# Substitutions in a minibinder against a MerR family regulator

The target is a MerR family transcriptional regulator from Dehalococcoides mccartyi.

Target sequence: MSSEKTGEQEKTRGPNNFTMAIAVKLTGVDPYRIRKYEEGGLLTPERTEGHQRLFSEKDIEIIKQAAKLEDEGINVEGIKAILAMRRGERK

Starting binder: PSAVERKIRRAKRLARRILRDAPNRRYRKEMEHRLAGFEEVLEEFEAGLAALTEEESEELLEGMIEALREILREARRERRRAARQ

Predicted structure:
């Protein structure tokens, strides 16, 4: 059986289990901006029992793309439309 | 205290200063909303959930501290602007 020591080195590197701290580390994007993108509907991270956000690799890519577009001066509504077009979902 | 713990405490002090130096209640409420994301990361560190190496944690926290310093400078500029009117 697994012991409590088994997971101490690898808790955050699961395929769909990035905390907000890890998401900030991986993207370089301030937590406020990441929350703004979620509030704007660009991504829907999963939540733990304690309501902590867990980001997937797909979410990480969305954050990176959104931040780049926002740095270019595009607001969240415009970013949403652009990302939807890139996915072929605009209808 | 560890370097990570010192940086957490510094980030919390900066957040308190931002709210203290807010020029009015509307600005303060806006800052509370803006600061919630930073607070979420700090809570992850305090709960042991961040799961970063010490070096990664220090680097991330230092970047957050720099962002908070900029927000504090913005709040102080707005306070000085309001005082001139």
């Amino acid at each position: 059986m697994s012991s409590e020591k088994t997971g101490e080195q690898e808790k955050t590197r699961g395929p769909n289990n990035f905390t907000m701290a890890i998401a900030v580390k991986l993207t370089g994007v301030d937590p406020y901006r990441i929350r703004k993108y979620e509030e704007g509907g660009l991504l829907t991270p999963e939540r733990t029992e304690g309501h902590q956000r867990l980001f997937s690799e797909k979410d990480i890519e969305i954050i990176k793309q959104a931040a780049k577009l926002e740095d270019e001066g595009i607001n969240v509504e415009g970013i949403k439309a652009i990302l939807a077009m890139r996915r072929g979902e605009r209808k | 205290p560890s370097a990570v713990e010192r940086k957490i405490r510094r980030a919390k002090r900066l957040a308190r200063r931002i709210l203290r130096d807010a020029p009015n209640r509307r600005y303060r409420k806006e800052m509370e909303h803006r600061l919630a994301g930073f607070e979420e990361v700090l809570e992850e560190f305090e709960a042991g959930l961040a799961a970063l190496t010490e070096e990664e944690s220090e680097e991330l926290l230092e970047g957050m501290i720099e962002a908070l310093r900029e927000i504090l400078r913005e709040a102080r500029r707005e306070r000085r602007r309001a005082a001139r009117q």

All structures and outcomes here were computed rather than measured, so real binding may differ.

## Design 1: V41T/E44L/L49R/E59I

Bearing V41T/E44L/L49R/E59I, the binder was predicted to bind less strongly than its parent, the best design so far (here the starting sequence). In the parent's second helix, V41 sat against target M20, A21 and P31, while E44 hydrogen-bonded to target Q52 and the backbone of M20 and A21.

The variant docked differently: T41 hydrogen-bonded to target E72, L44 and R49 only grazed the target's C-terminal region, and I59 made no lasting contact. Leucine's side chain cannot hydrogen-bond, which may have helped dislodge the binder. The parent was kept.

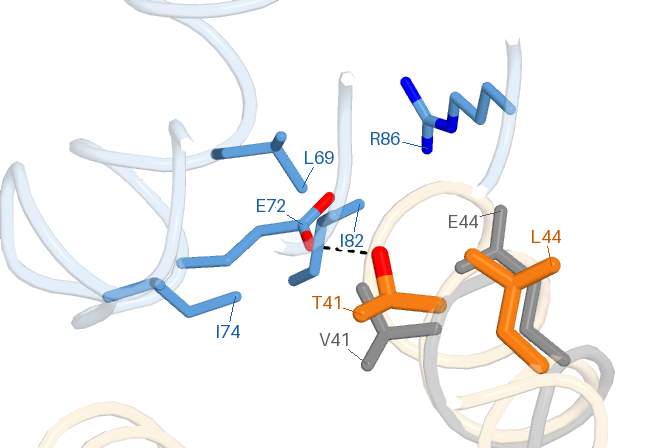
V41T and E44L near target E72, I82 and R86, with the old binder laid onto the new pose (old side chains gray, new ones orange, target residues blue). Here and below, any dashes link polar atoms that lie close in one sampled model; the text counts only contacts that most of the models share.

## Design 2: A51G

In our computational screen, A51G was predicted to strengthen binding. This residue lies in the loop between the binder's second and third helices. Alanine had brushed target K11 and I22, and glycine brushed only I22. The gains came nearby, as binder F45 packed against target A21 and binder A50 made a backbone hydrogen bond to target T19. Glycine's flexibility may have let the loop settle closer. This became the parent.

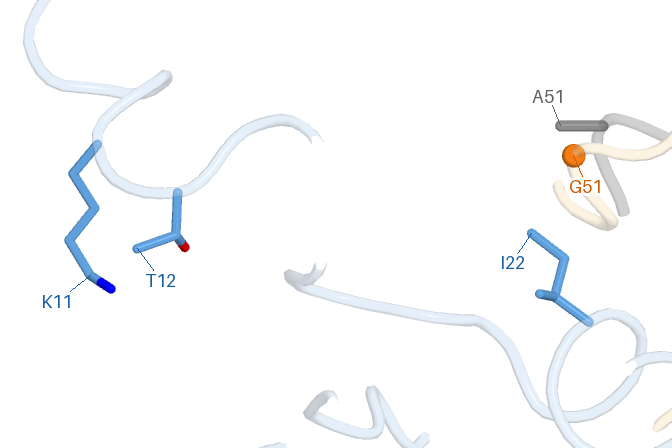
A51G with target K11, T12 and I22.

## Design 3: F38A/L49M/G51F/E56D

Under F38A/L49M/G51F/E56D, predicted affinity moved downward. Binder F38 had covered target P31 and Y32, whereas alanine hardly reached P31, and binder F45 lost target A21.

There were gains too. M49 traded packing on target Q52 for a backbone hydrogen bond to T19, F51 lay against target T19 and I22, and binder D56 and E59 formed salt bridges with target K25. Losing the ring at 38 or the flexible glycine may have outweighed these, and the parent stayed.

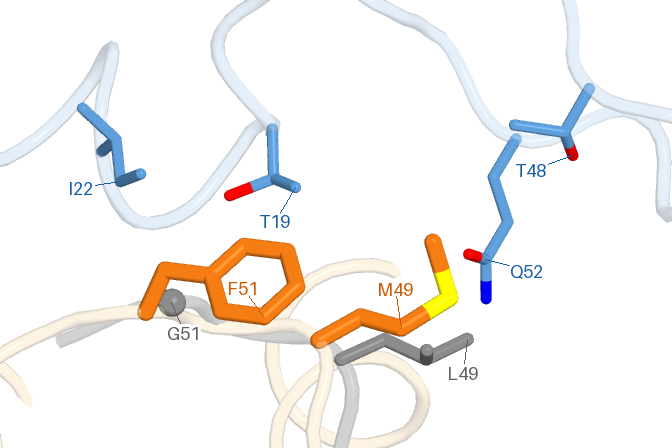
L49M and G51F with target T19, I22 and Q52.

## Design 4: F38Y/E40D/L49N/I71A

With F38Y/E40D/L49N/I71A, the modelled binder held the target more firmly. Y38 kept target P31, gave up Y32, and both packed against and hydrogen-bonded to target D30, a bond phenylalanine's side chain cannot make. Binder E40 had touched target M20 and paired with R53, while the shorter D40 formed salt bridges with both R35 and R53.

N49 loosened the loop's contact with target Q52, and position 71 had no stable contact before or after. The new polar interactions are plausible causes, though neither was tested alone. All four substitutions were carried forward.

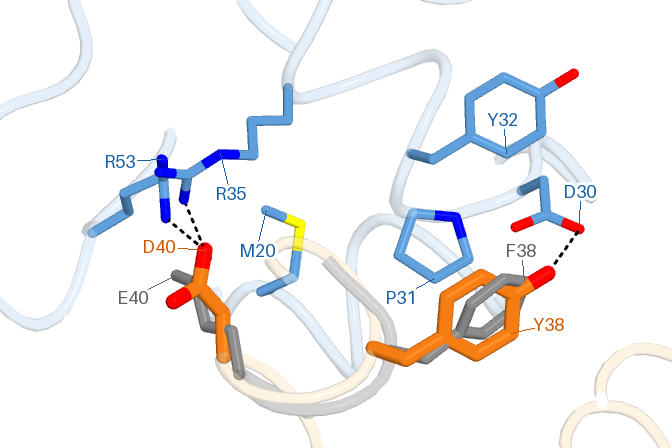
E40D and F38Y with target D30, P31, R35 and R53.

## Design 5: V41T

Let's talk about V41T on its own. It hurt predicted binding badly. Valine had rested on target M20, A21 and P31, and threonine retained only A21. The two side chains are nearly the same shape, so the likely problem was putting a hydroxyl in place of a methyl on a nonpolar patch. This may also have contributed in design 1. Valine stayed.

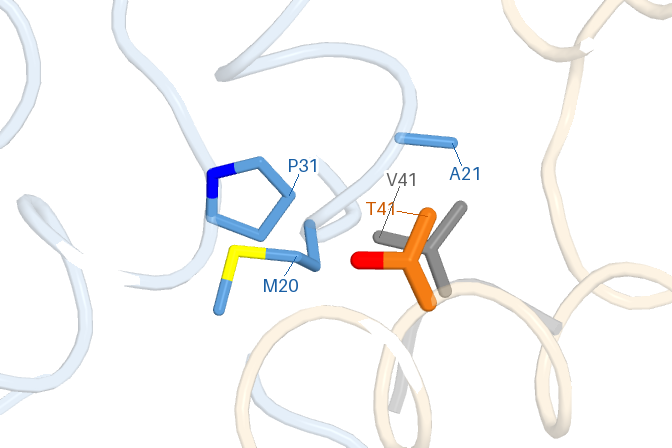
V41T with target M20, A21 and P31.

## Design 6: A36D/E44A/L52V/E56N

Bearing A36D/E44A/L52V/E56N, the binder was expected to bind far less strongly. No reliable pose emerged, so only the old contacts can be read. Binder A36 had lain against target R35, L52 against A21 and I22, and E56 against K25. Binder E44 had hydrogen-bonded to the backbone of target M20 and A21, which an alanine side chain cannot do. That loss is a reasonable suspect among several, and the variant was dropped.

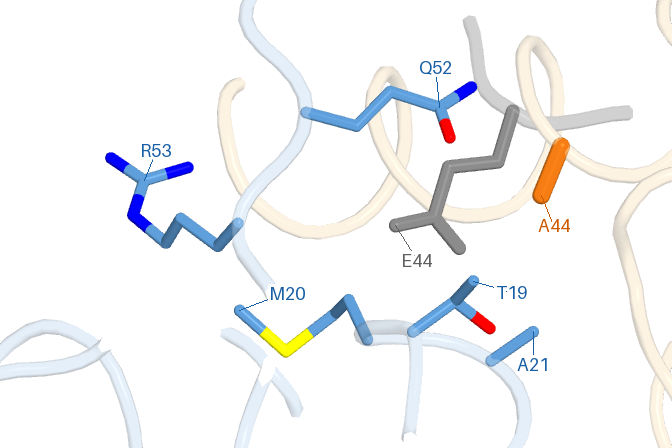
E44A with target T19, M20 and A21.

## Design 7: L60K

In our computational screen, L60K was predicted to weaken binding sharply. From the binder's third helix, leucine had covered target A21, V24 and K25. Lysine touched only V24, and binder V41 also lost target A21. A new salt bridge between binder E56 and target K25 did not compensate. A positive charge probably suited neither this nonpolar surface nor the neighboring target lysine, and leucine was retained.

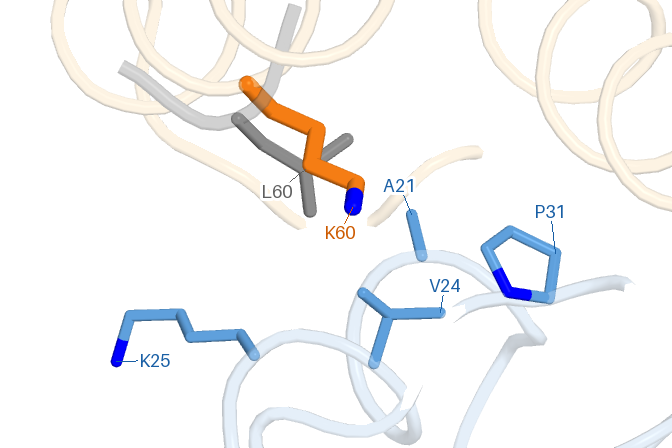
L60K with target A21, V24 and K25.

## Design 8: R34F/A75T

Under R34F/A75T, computed affinity moved upward. In the parent, binder R34 only skimmed target Y32, while phenylalanine packed against it, as one aromatic ring readily does against another. Position 75, in the third helix, made no lasting target contact with either side chain. F34 is therefore the likelier source of the gain, although an indirect effect of T75 cannot be excluded. Both entered the new parent.

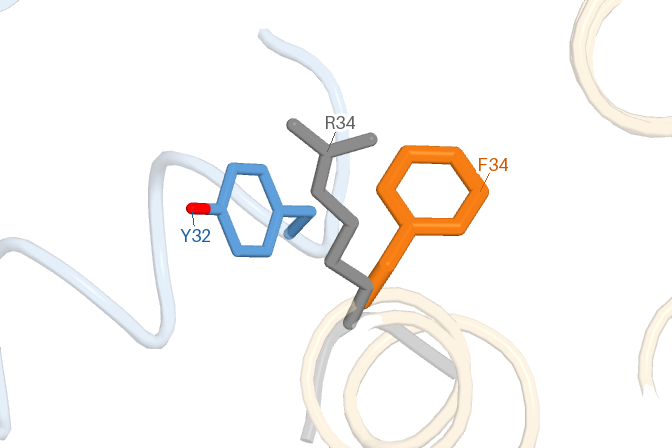
R34F with target Y32.

## Design 9: L60F

With L60F, the binder was predicted to hold the target less firmly. Phenylalanine still reached target A21 and V24 but not K25. Elsewhere, binder Y38 lost both its hydrogen bond and its packing with target D30, and binder L52 lost target A21. Being hydrophobic was apparently not enough, and the larger, rigid ring may have shifted the binder off these other contacts. The parent stayed.

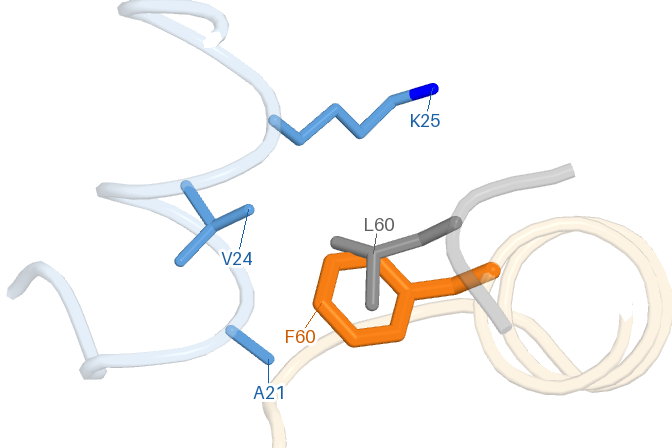
L60F with target A21, V24 and K25.

## Design 10: E44A/A47G

Next came E44A/A47G, which did heavy damage to predicted binding. Binder A44 still touched target T19, but the packing on M20 and the hydrogen bonds to the M20 and A21 backbone were gone. New contacts from binder D40 to target M20 and binder E43 to target Q52 did not make up for it.

Position 47 had no steady contact either way, though glycine may have destabilized the end of the helix. The lost glutamate is the more direct explanation. Neither substitution was kept.

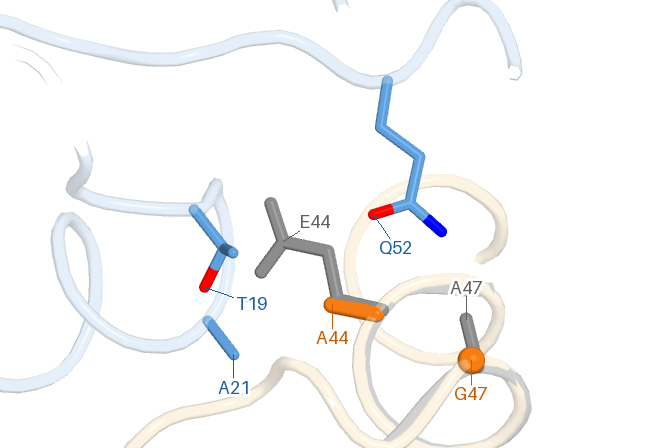
E44A and A47G with target T19, A21 and Q52, the old binder laid onto the new pose.

## Design 11: E56Q

Bearing E56Q, the binder bound with about the same predicted strength. Glutamine lay against target K25 just as glutamate had. The parent's E56 formed no salt bridge there, so removing its charge while keeping its length presumably cost little. With no clear gain, E56 stayed.

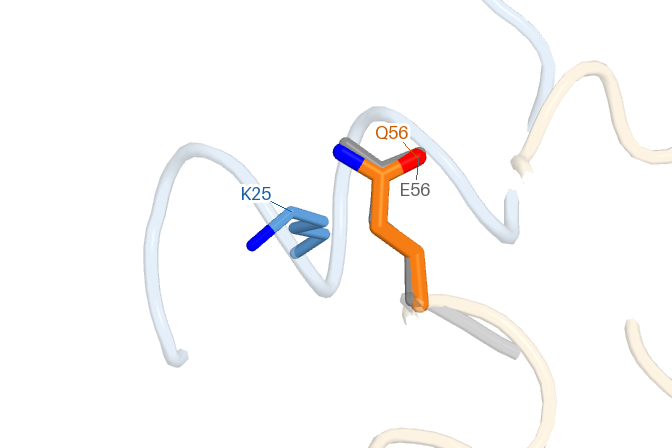
E56Q with target K25.

## Design 12: G37L/D40Y/V41L/A47L

In our computational screen, G37L/D40Y/V41L/A47L was predicted to weaken binding greatly, and no dependable pose was found. All four substitutions added bulk to the second helix. Binder G37 had sat just off target P31, Y32 and R35, and V41 already touched target M20, A21 and P31, so leucines may not have fitted. Tyrosine also could not replace D40's salt bridges to target R35 and R53. A47 had no stable contact to lose. The causes could not be separated, and the parent stayed.

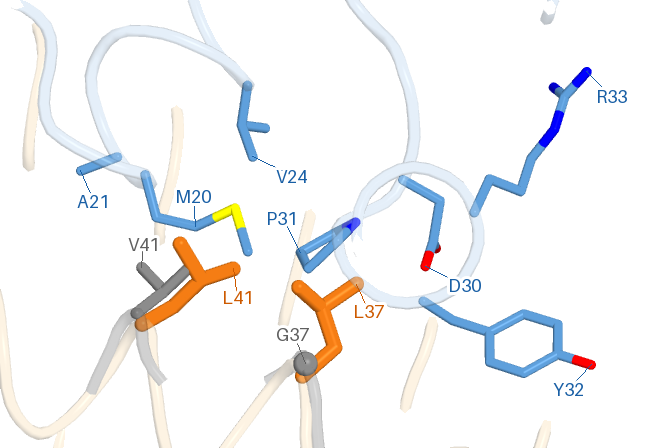
V41L and G37L with target M20, A21, P31 and Y32, the variant laid onto the earlier design's pose.

## Design 13: G37P/E44Q/A47R/E56Q

Under G37P/E44Q/A47R/E56Q, predicted affinity fell steeply, again without a trustworthy pose. E56Q alone had been neutral, which points toward the other substitutions. Proline at 37 could have distorted the helix facing target P31 and Y32. Glutamine at 44 lacks the charge that would strengthen hydrogen bonds to the backbone of target M20 and A21, and R47 added a positive charge nearby. None was carried forward.

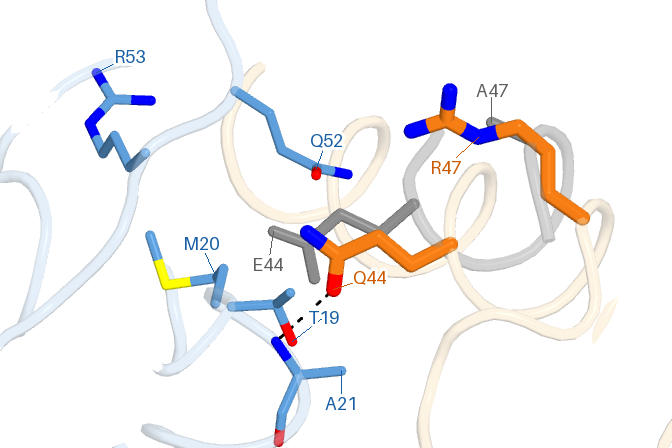
E44Q and A47R with target M20, A21, Q52 and R53.

## Design 14: H33K/L60Y

With H33K/L60Y, the modelled binder held the target much less firmly. Binder H33 had hydrogen-bonded to target E39. Lysine, despite its complementary charge, did not take over that bond and merely brushed target Y32.

Y60 behaved much like F60, keeping target A21 and V24 but losing K25, while binder Y38 no longer packed against target D30 and binder L52 left A21. The repeated pattern suggests that a ring fitted poorly at 60. The parent stayed.

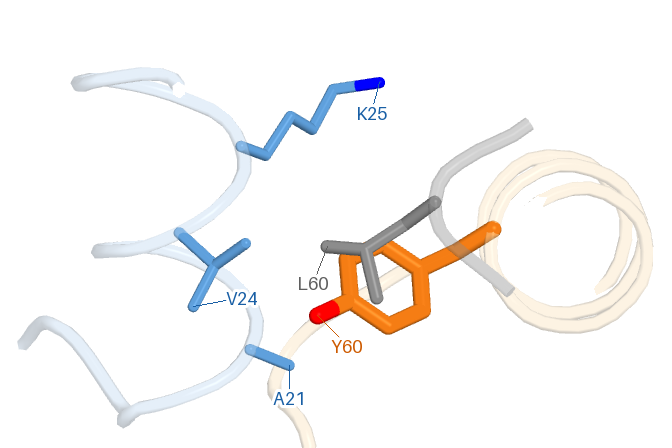
L60Y with target A21, V24 and K25.

## Design 15: F34L/A50F

Now for F34L/A50F, which hurt predicted binding severely. Binder L34 still packed against target Y32. In the loop, F50 gained contact with target A21 but lost the backbone hydrogen bond that A50 had made to target T19. Binder L52 lost target A21 and binder L60 lost target K25, so the ring may have crowded out its neighbors. The smaller side chain at 34 could also have contributed. Both substitutions were dropped.

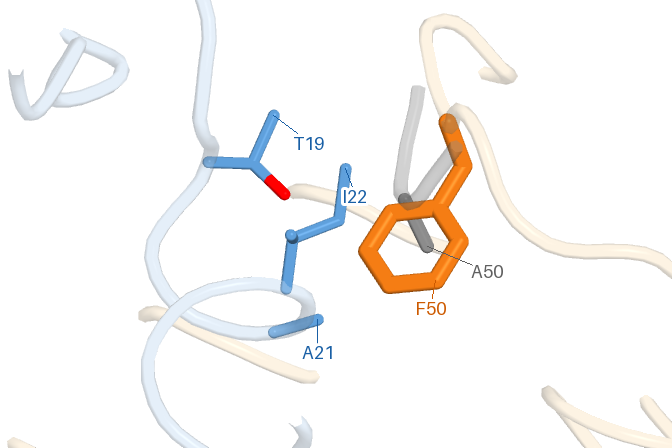
A50F with target T19, A21 and I22.

## Design 16: H33I/L52I

Bearing H33I/L52I, the binder was predicted to bind less strongly. Isoleucine at 33 could not hydrogen-bond to target E39 and only grazed Y32. I52 kept target I22 but lost A21, as did binder F45. Branching closer to the backbone may have altered how the loop sat, though the lost hydrogen bond could matter as much. The parent stayed.

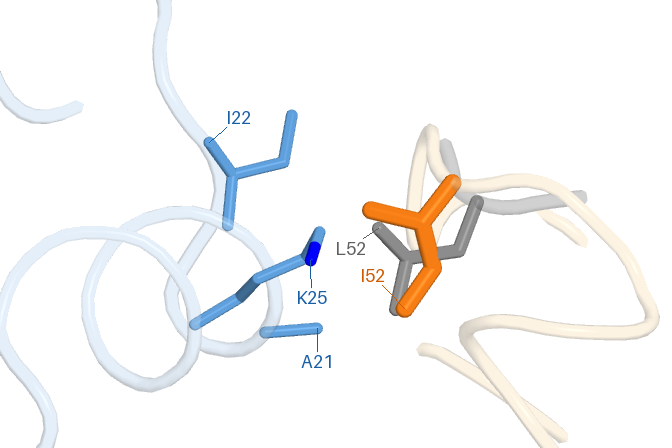
L52I with target A21, I22 and K25, the old binder laid onto the new pose.

## The best design and what this target wants

Design 8 was the best overall, carrying R34F/F38Y/E40D/L49N/A51G/I71A/A75T. It was predicted to bind far better than the starting binder, with a confidently modelled interface.

Final binder: PSAVERKIRRAKRLARRILRDAPNRRYRKEMEHFLAGYEDVLEEFEAGNAGLTEEESEELLEGMIEALREALRETRRERRRAARQ

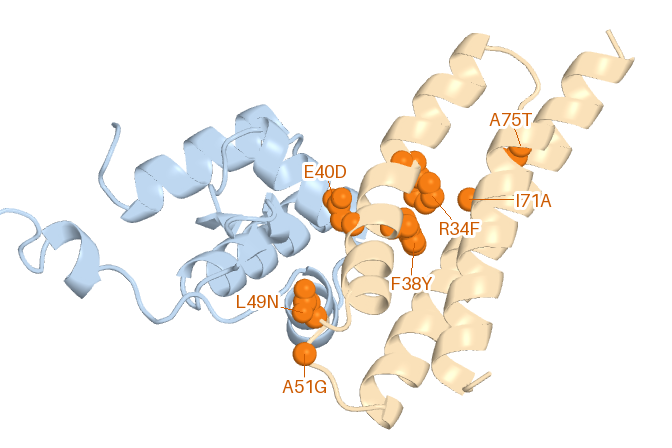
The final complex, with the target pale blue, the binder pale orange and side chains that differ from the start as orange spheres.

The predictions favored a close nonpolar fit over target M20, A21, I22, V24 and P31, supplied by binder V41, F45, L52 and L60. The clearest evidence came from single substitutions: threonine at 41 and lysine or phenylalanine at 60 all weakened predicted binding. In the loop, they favored glycine at 51 and, less certainly, a small residue at 50, whose backbone bonded to target T19.

Around that core, the predictions favored binder E44 for the backbone of target M20 and A21, D40 for target R35 and R53, Y38 for target D30, H33 for target E39, and F34 against target Y32. These preferences are more tentative because each was tested alongside other substitutions. Binder position 56, against target K25, accepted glutamate or glutamine.

On this computed evidence, avoid polar or charged side chains at binder positions 41 and 60, rings at 60, replacing E44, and probably bulk or proline at 37 and bulk at 50.